# Reading a helical binding site on a Bacillales AAA family ATPase

The most distinctive feature of this site is a phenylalanine on a helix otherwise crowded with charged side chains. The target is an AAA family ATPase from Bacillales, and the sequence shown may be only one domain of it. The binder is a 75-residue miniprotein.

Every structure and every outcome here is computed; nothing has been measured in a laboratory.

Target sequence: MENEGQKSTIYLISGPVGVGKSTTSLTLAQTLKNCVLIEGDNILKMLEYGAETEWEDRLRITWDNILSITRNFLVNGYNIVIDFVVEEELEWFCRNLSDLPVTLNYVVLTAEKEQLFERIRMRGDSDSIERSLCLLNKLTSTPSNRPFLLKTTYKSTAEIVETIMNGRDFKVIV

Starting binder: SRRLTREELNFYLAVIELAAAERGREGASYPLADARADVAEYANSPDPEIREQAERVLDGYSEAEWRDFFDRRSQ

A model of the two together, with the target as the first chain:
């Protein structure tokens, strides 16, 4: 590997639907040097065209594929932004990268409940409102997420990305 | 879509919390009885549409009724 001894950086961006994960992740990936973007929802979507798979297996298979793709990009020397909701998977994901020289940053984007509701409603995505607000509550109430929470309310995408890139608090200690 | 009044916003948030509690969703903020009580306060709203919707929701709503409810507000 030409970059043996260099550490790749991974940013794992979580948060409820409608919080701005995709915009933040795209901007972050475009700001970082030599970076690829993995949109987890696009991988999950592959199972939705006819596969008859229970939800828990869909999520597990999706994470297995995200891990495999992540490892492939890492050995080819890329930095990585991953855009996908993280619930119980962080510790497992970290363990399965522990053999590689990587720095992992974890960010959980949040917003005020009212702002999130209005954003989703105004975009015409009303079917996602209940799921998004429930997920917001779960993510913000999970004690292990507390060091990684980043409130996006009243911040521009540029401000959010700057905070992520400069924040030492987002580094996951394995 | 137009901006919601404060009462409309608070009503929709209360109804969404009730839906989460009724379904036993992980991440629901309140016990079911509290969520129902919050929505029941809107049966006294000065807005006749909110009063009607509160009563309908408390009686139980289908997925189609939910879609109709949000689609009307999002246009």
């Amino acid at each position: 590997m030409e970059n043996e001894g260099q550490k790749s950086t991974i940013y794992l961006i979580s948060g409820p639907v409608g919080v701005g994960k995709s915009t933040t992740s795209l901007t972050l990936a475009q700001t970082l040097k030599n970076c690829v973007l993995i949109e987890g929802d696009n991988i999950l979507k592959m199972l939705e065209y006819g596969a008859e798979t229970e939800w828990e297996d869909r999520l597990r298979i999706t994470w297995d594929n995200i891990l495999s793709i992540t490892r492939n990009f890492l050995v080819n020397g890329y930095n990585i932004v991953i855009d996908f909701v993280v619930e119980e998977e962080l510790e497992w994901f970290c363990r399965n990268l522990s053999d590689l020289p990587v720095t992992l940053n974890y960010v959980v984007l949040t917003a005020e409940k009212e702002q999130l509701f209005e954003r989703i409603r105004m975009r015409g995505d009303s079917d996602s409102i209940e799921r998004s607000l429930c997920l917001l509550n779960k993510l913000t109430s999970t004690p292990s997420n507390r060091p990684f929470l980043l409130k996006t309310t009243y911040k521009s995408t540029a401000e959010i990305v700057e905070t992520i890139m400069n924040g030492r608090d987002f580094k996951v200690i394995v | 879509s137009r901006r919601l009044t404060r009462e409309e916003l608070n009503f929709y948030l209360a109804v969404i919390e009730l839906a989460a509690a009724e379904r036993g969703r992980e991440g629901a903020s309140y016990p079911l009885a509290d969520a129902r009580a919050d929505v029941a306060e809107y049966a006294n709203s000065p807005d006749p549409e909110i009063r009607e919707q509160a009563e309908r929701v408390l009686d139980g709503y289908s997925e189609a009724e939910w879609r109709d409810f949000f689609d009307r507000r999002s246009q």

The phenylalanine is F117. Around it on the target lie K113, E114, E118, R121 and M122, and a neighboring stretch supplies S126, D127, I129, E130, L133, C134, N137 and K138. The site therefore mixes greasy patches with charges of both signs. The model cannot place the starting binder with confidence, so its residues have no reliable contacts to report. Each variant below is compared with the best design so far, the baseline.

## The chain start, the first helix and the last helix

What happens when the binder takes the replacements L9W, in its first helix, and G27S and A28S, in the loop after it? None of the three old residues has a dependable contact.

Result: predicted affinity is lower, and the baseline stays. The model still finds no trustworthy placement, so the contacts cannot say why.

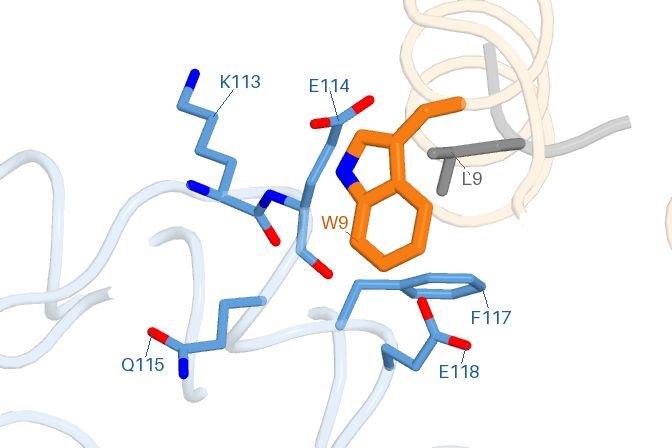
Close-up of L9W, with the old side chain gray, the new one orange and target residues K113, E114, F117 and E118 blue. Throughout, dashed lines are the polar contacts of just the one model drawn; the text goes by what most predictions agree on, which may be fewer bonds.

Does the binder gain from R2W near the chain start, with R67N and S74D in the last helix? Again the old residues have no assigned partners.

Result: this variant is predicted to impair binding, and the baseline is kept. Its placement remains uncertain, which leaves the drop unexplained.

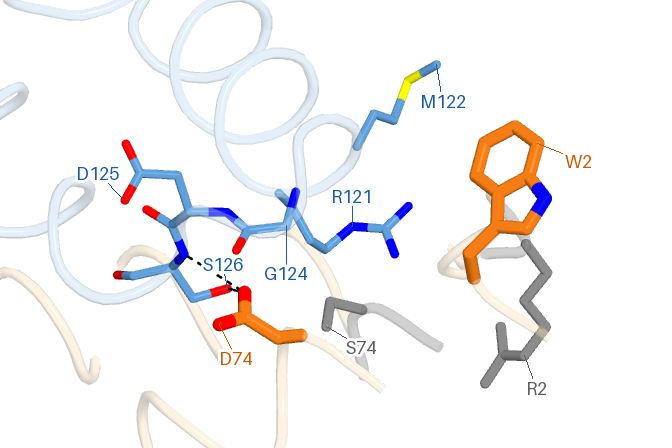
Close-up of R2W and S74D near target residues R121, M122, G124, D125 and S126.

Now consider R23M, late in the first helix, with R67Y and F70Y in the last. Can a greasy side chain and two tyrosines help a binder whose contacts are unknown?

Result: the prediction is again for lower affinity, and the baseline does not change. No reliable pose emerges, so no reason can be read from it.

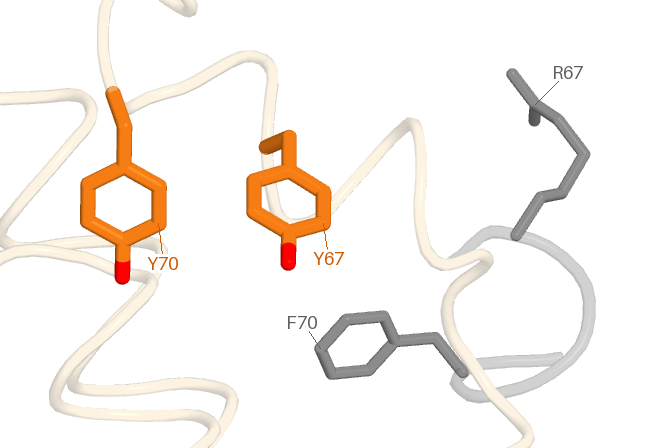
Close-up of R67Y and F70Y, with the old binder laid onto the new pose and no target residue near enough to be drawn.

What if Y12A trims an aromatic from the first helix, A28L enlarges the following loop, and F70Y adds a hydroxyl in the last helix?

Result: binding is predicted to be impaired, and the baseline stands. The model is still undecided about where the binder sits, so none of the three replacements can be blamed.

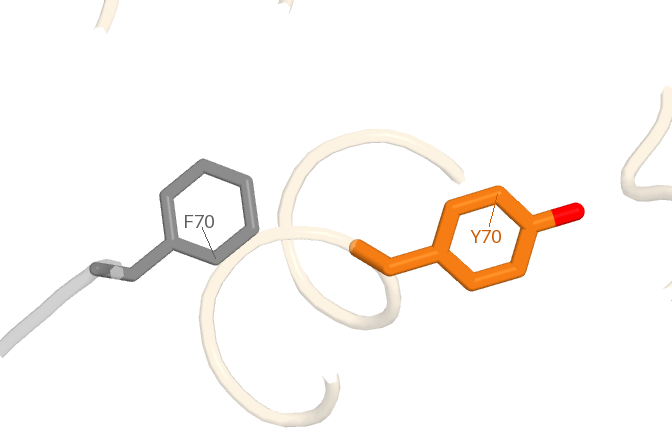
Close-up of F70Y, with the old binder laid onto the new pose and no target residue near enough to be drawn.

How does the binder respond to R2Y near the chain start, with L9F and I16S in the first helix?

Result: predicted affinity is lower, and the baseline remains. With no dependable pose, the contacts offer no explanation.

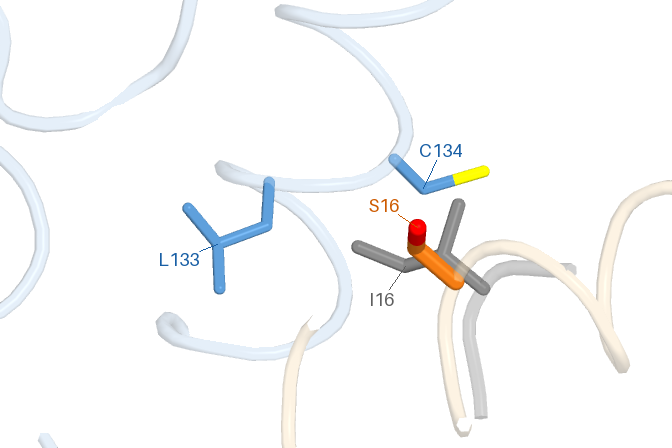
Close-up of I16S, with the old binder laid onto the new pose, near target residues L133 and C134.

Try three modest replacements: S1P at the chain start, I16V in the first helix and R67K in the last. None of the old residues has a known contact.

Result: predicted affinity is far higher, and this variant becomes the baseline. A confident pose now appears. P1 rests against M122, V16 sits among F117, E130 and L133, and K67 forms a salt bridge with D127. These contacts suit their partners in greasiness and charge, but the three replacements arrive together, so the credit cannot be divided.

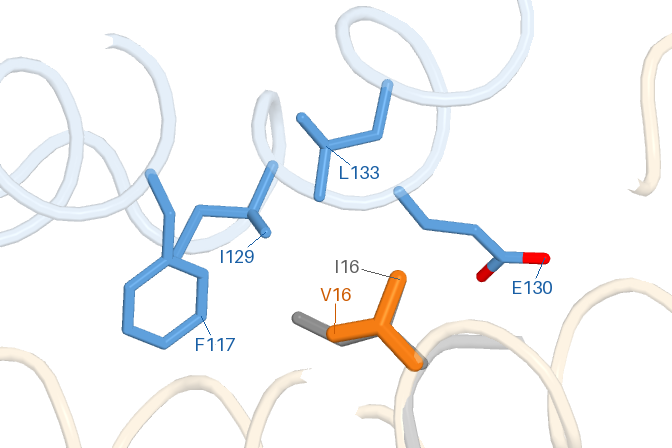
Close-up of I16V near target residues F117, I129, E130 and L133.

## Position 16, facing F117

V16 touches F117, E130 and L133. What does V16L do, as the only replacement, by adding one carbon to the side chain?

Result: binding is predicted to be far weaker, and the baseline keeps its valine. The confident pose disappears. Leucine is just as greasy, so the likely problem is its size or shape in this spot.

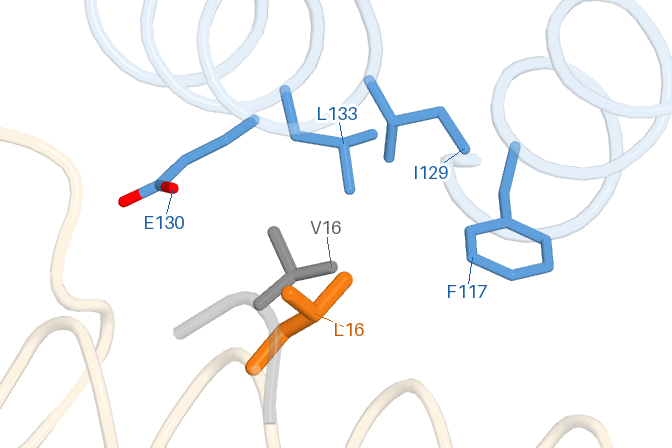
Close-up of V16L near target residues F117, I129, E130 and L133.

## The last helix and the loops

In the baseline, S29, in the loop after the first helix, only grazes N137. E52, in the third helix, has no lasting contact, and R73, in the last helix, bonds to R121 through its backbone. What follows from S29V, E52A and R73I together?

Result: this variant is predicted to improve binding greatly, and it becomes the baseline. V29 now lies against N137, while I73 meets F117 and I129 and keeps the backbone bond. F70 gains I129 and E130, although V16 loses F117 and K67 loses its salt bridge. A52 still touches nothing steadily. Isoleucine probably suits the greasy pair F117 and I129 better than arginine does, but the gain belongs to the set.

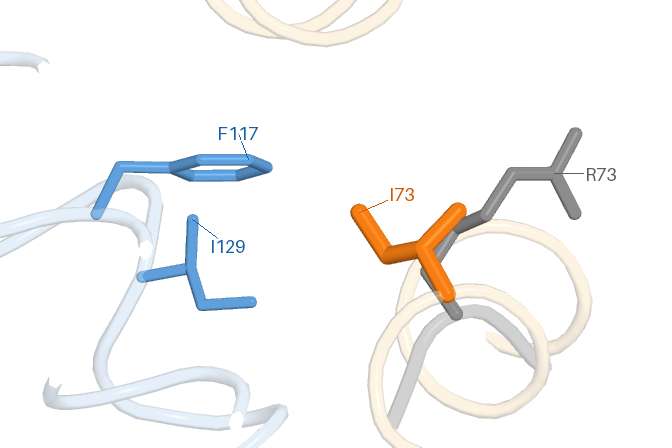
Close-up of R73I near target residues F117 and I129.

L4, near the chain start, covers part of R121. In the loop, E26 pairs with K138 despite lying close to the target's acidic E87, and V29 rests on N137. Would L4E, E26F and V29E serve better?

Result: predicted affinity is lower, so the baseline is retained. E4 does form a salt bridge with R121, and F26 reaches E130, R131 and C134, but E29 hardly meets N137. P1 and R2 also lose their contacts with R121. One plausible cost is the charge pairing with K138, which phenylalanine cannot provide.

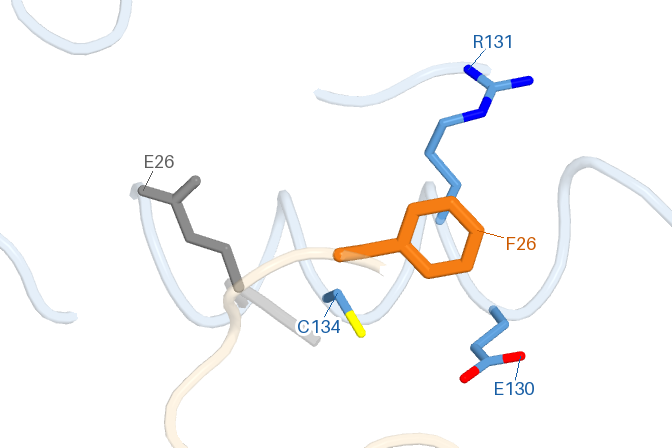
Close-up of E26F, with the old binder laid onto the new pose, near target residues E130, R131 and C134.

What if L4A shortens the leucine beside R121, R25G removes a loop arginine that pairs with E130 and touches C134, and I73L reshapes the side chain against F117 and I129?

Result: the model predicts a large loss of affinity, and the baseline holds. A4 only skims E118 and R121, and G25 has no steady partner. L73 keeps its old neighbors and adds R121. A likely contributor is the lost charge pairing with E130, since glycine has no side chain to offer.

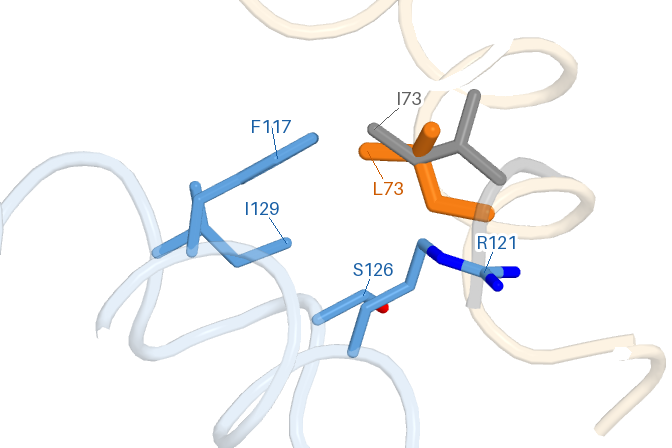
Close-up of I73L near target residues F117, R121, S126 and I129.

R3, near the chain start, makes slight contact with R121. D71, in the last helix, hydrogen-bonds to S126 but lies near the like-charged D127, and I73 covers F117 and I129. Do R3Q, D71N and I73T improve matters?

Result: binding is predicted to be much weaker, and the baseline is unchanged. Q3 still only brushes R121, and N71 keeps the bond to S126. T73 touches F117 and R121 but loses I129. Threonine is smaller and more polar than isoleucine, which may matter here, though the three replacements are not separated.

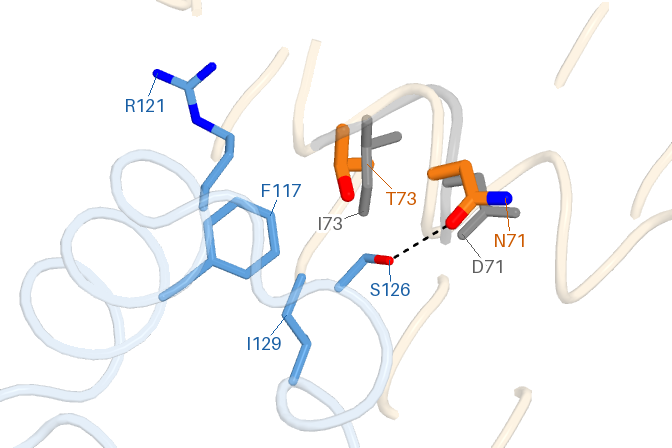
Close-up of D71N and I73T near target residues F117, R121, S126 and I129.

## The loop after the first helix, the chain start and K113

A28, in the loop, makes light contact with C134 and N137. Can A28N, on its own, do more with a polar side chain?

Result: predicted affinity is lower, and alanine stays in the baseline. N28 keeps only a faint contact with C134. Nearby, V16 and R23 lose E130 and R25 loses C134, while A20 gains a backbone bond to E130. The larger, polar asparagine probably fits this spot less well.

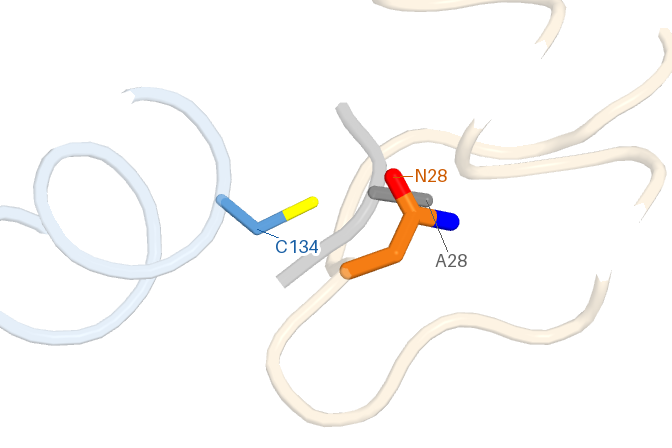
Close-up of A28N near target residue C134.

P1 lies against R121 and M122. Since R121 is positively charged, could P1E, made alone, gain by adding an acid?

Result: no; this variant is predicted to impair binding, and the baseline keeps proline. E1 has no steady contact at all, not even with R121. Charged glutamate is probably a poor substitute for proline beside greasy M122.

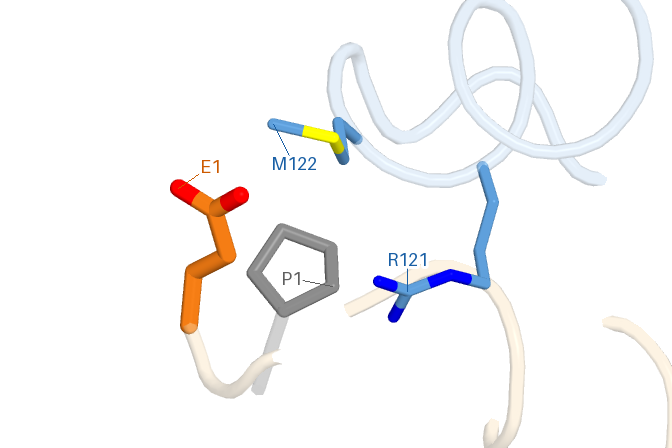
Close-up of P1E near target residues R121 and M122.

L4 rests on R121, A19 in the first helix barely reaches E130, and G27 in the loop bonds to N137 through its backbone. What do L4P, A19Y and G27A do in combination?

Result: predicted affinity is far lower, and the baseline survives. P4 still meets R121, and Y19 makes fuller contact with E130. A27 touches C134 and K138, but the backbone bond to N137 is gone, as are the contacts of P1 and R2 with R121. Those losses may outweigh the gains, though no single replacement can be held responsible.

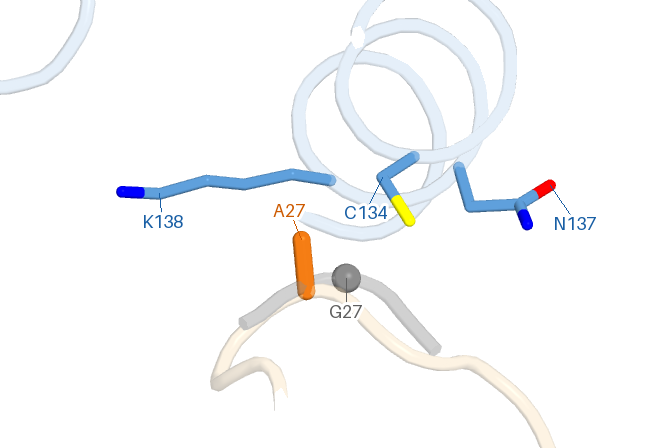
Close-up of G27A near target residues C134, N137 and K138.

E17, in the first helix, forms a salt bridge with K113. Does E17D, which keeps the charge but shortens the side chain by one carbon, change anything?

Result: binding is predicted to improve, and the aspartate variant becomes the baseline. D17 keeps the salt bridge, and L13 now touches K113 as well. Because this replacement stands alone, the gain is its own; the shorter acid probably fits better beside K113.

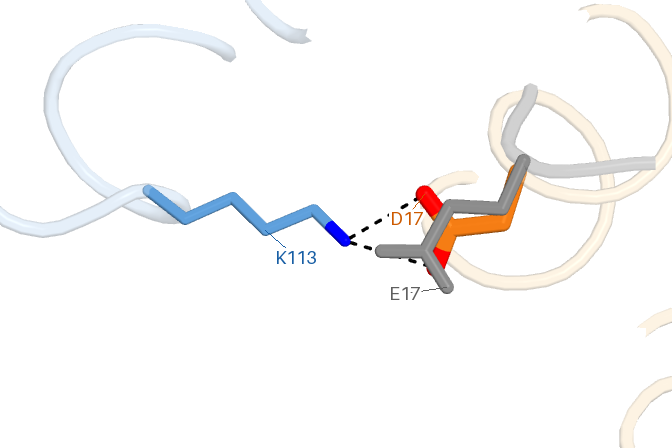
Close-up of E17D near target residue K113.

## Along the first helix and back to the last

L9 covers E114, F117 and E118, A20 touches E130, and I73 lies on F117 and I129. How does the binder fare with L9R, A20L and I73L?

Result: the prediction is for a large drop in affinity, and the baseline remains. R9 and L20 keep their old neighbors, and L73 adds R121. Elsewhere, V16 and R23 lose E130 and R25 loses C134. The altered positions' own contacts do not explain the size of the drop.

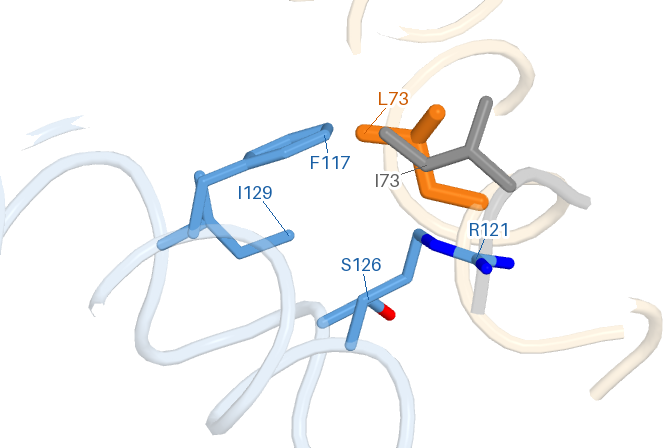
Close-up of I73L near target residues F117, R121, S126 and I129.

A19 only grazes E130, E26 pairs with K138, and D71 bonds to S126 while sitting near D127. What comes of A19R, E26L and D71L?

Result: predicted affinity is lower, and the baseline stays in place. R19 gains a salt bridge with E130, but L26 swaps K138 for N137 and L71 merely skirts S126. Leucine can neither pair with a lysine nor hydrogen-bond through its side chain, so the lost polar contacts may outweigh the new one.

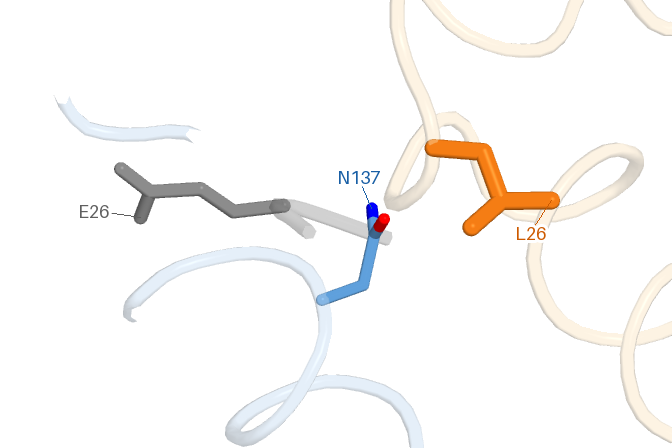
Close-up of E26L, with the old binder laid onto the new pose, near target residue N137.

R2 bonds to R121 through its backbone, L13 touches K113, E114 and F117, and D71 bonds to S126. Do R2E, L13F and D71N help?

Result: binding is predicted to suffer badly, and the baseline is not replaced. E2 and N71 keep their bonds, F13 adds L133, and R6 gains a salt bridge with E114, while L9 loses E118. These contacts do not account for so large a loss.

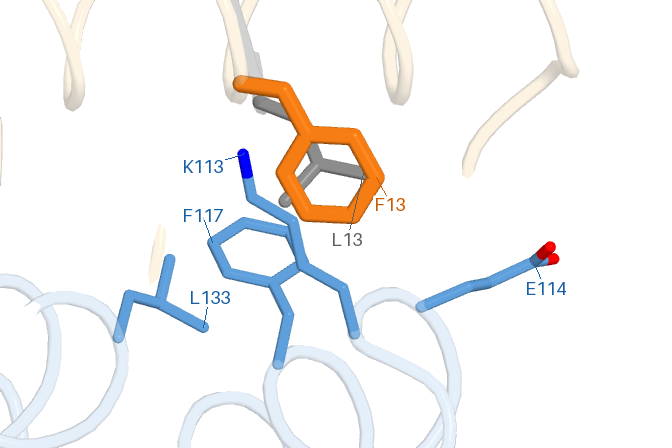
Close-up of L13F near target residues K113, E114, F117 and L133.

## The whole interface

The best design overall is the E17D variant, which also carries S1P, I16V, S29V, E52A, R67K and R73I. Its predicted affinity is far higher than that of the starting binder, and its modelled interface is confident.

Final binder: PRRLTREELNFYLAVVDLAAAERGREGAVYPLADARADVAEYANSPDPEIRAQAERVLDGYSEAEWKDFFDRISQ

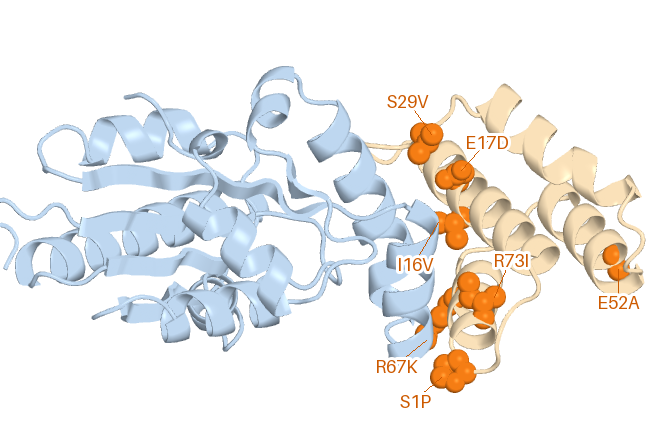
The whole final complex, with the target pale blue, the binder pale orange and the side chains that differ from the start shown as orange spheres.

## What this target wants from a binder

The predictions favor a greasy center around F117 and I129. L9, Y12 and L13 meet F117 from the first helix, V16 touches I129 and E130, and I73 reaches both F117 and I129 from the last helix. Position 16 gives the clearest warning: leucine alone costs the confident pose, so greasiness is not enough without the right size and shape. At 73, leucine and threonine appear only in losing sets, which favors isoleucine without proving the point.

Around that center, the predictions favor matched charges. An acid at 17 suits K113, with aspartate preferred to glutamate in a direct comparison. R23 and R25 answer E130, and E26 answers K138. Sets that remove the charge at 25 or 26 do worse, though never in isolation. D71 bonds to S126, and sets carrying asparagine or leucine there also lose, for reasons that remain unclear.

At the edges, proline at position 1 suits R121 and M122 better than glutamate does, and alanine at 28 is preferred to asparagine; both were tested alone. L4 against R121, G27 with its backbone bond to N137, and V29 beside N137 look worth keeping, but their alternatives were tried only in company. The main thing to avoid is trusting a new contact by itself: several variants gain a salt bridge or a larger greasy contact and are still predicted to bind less well.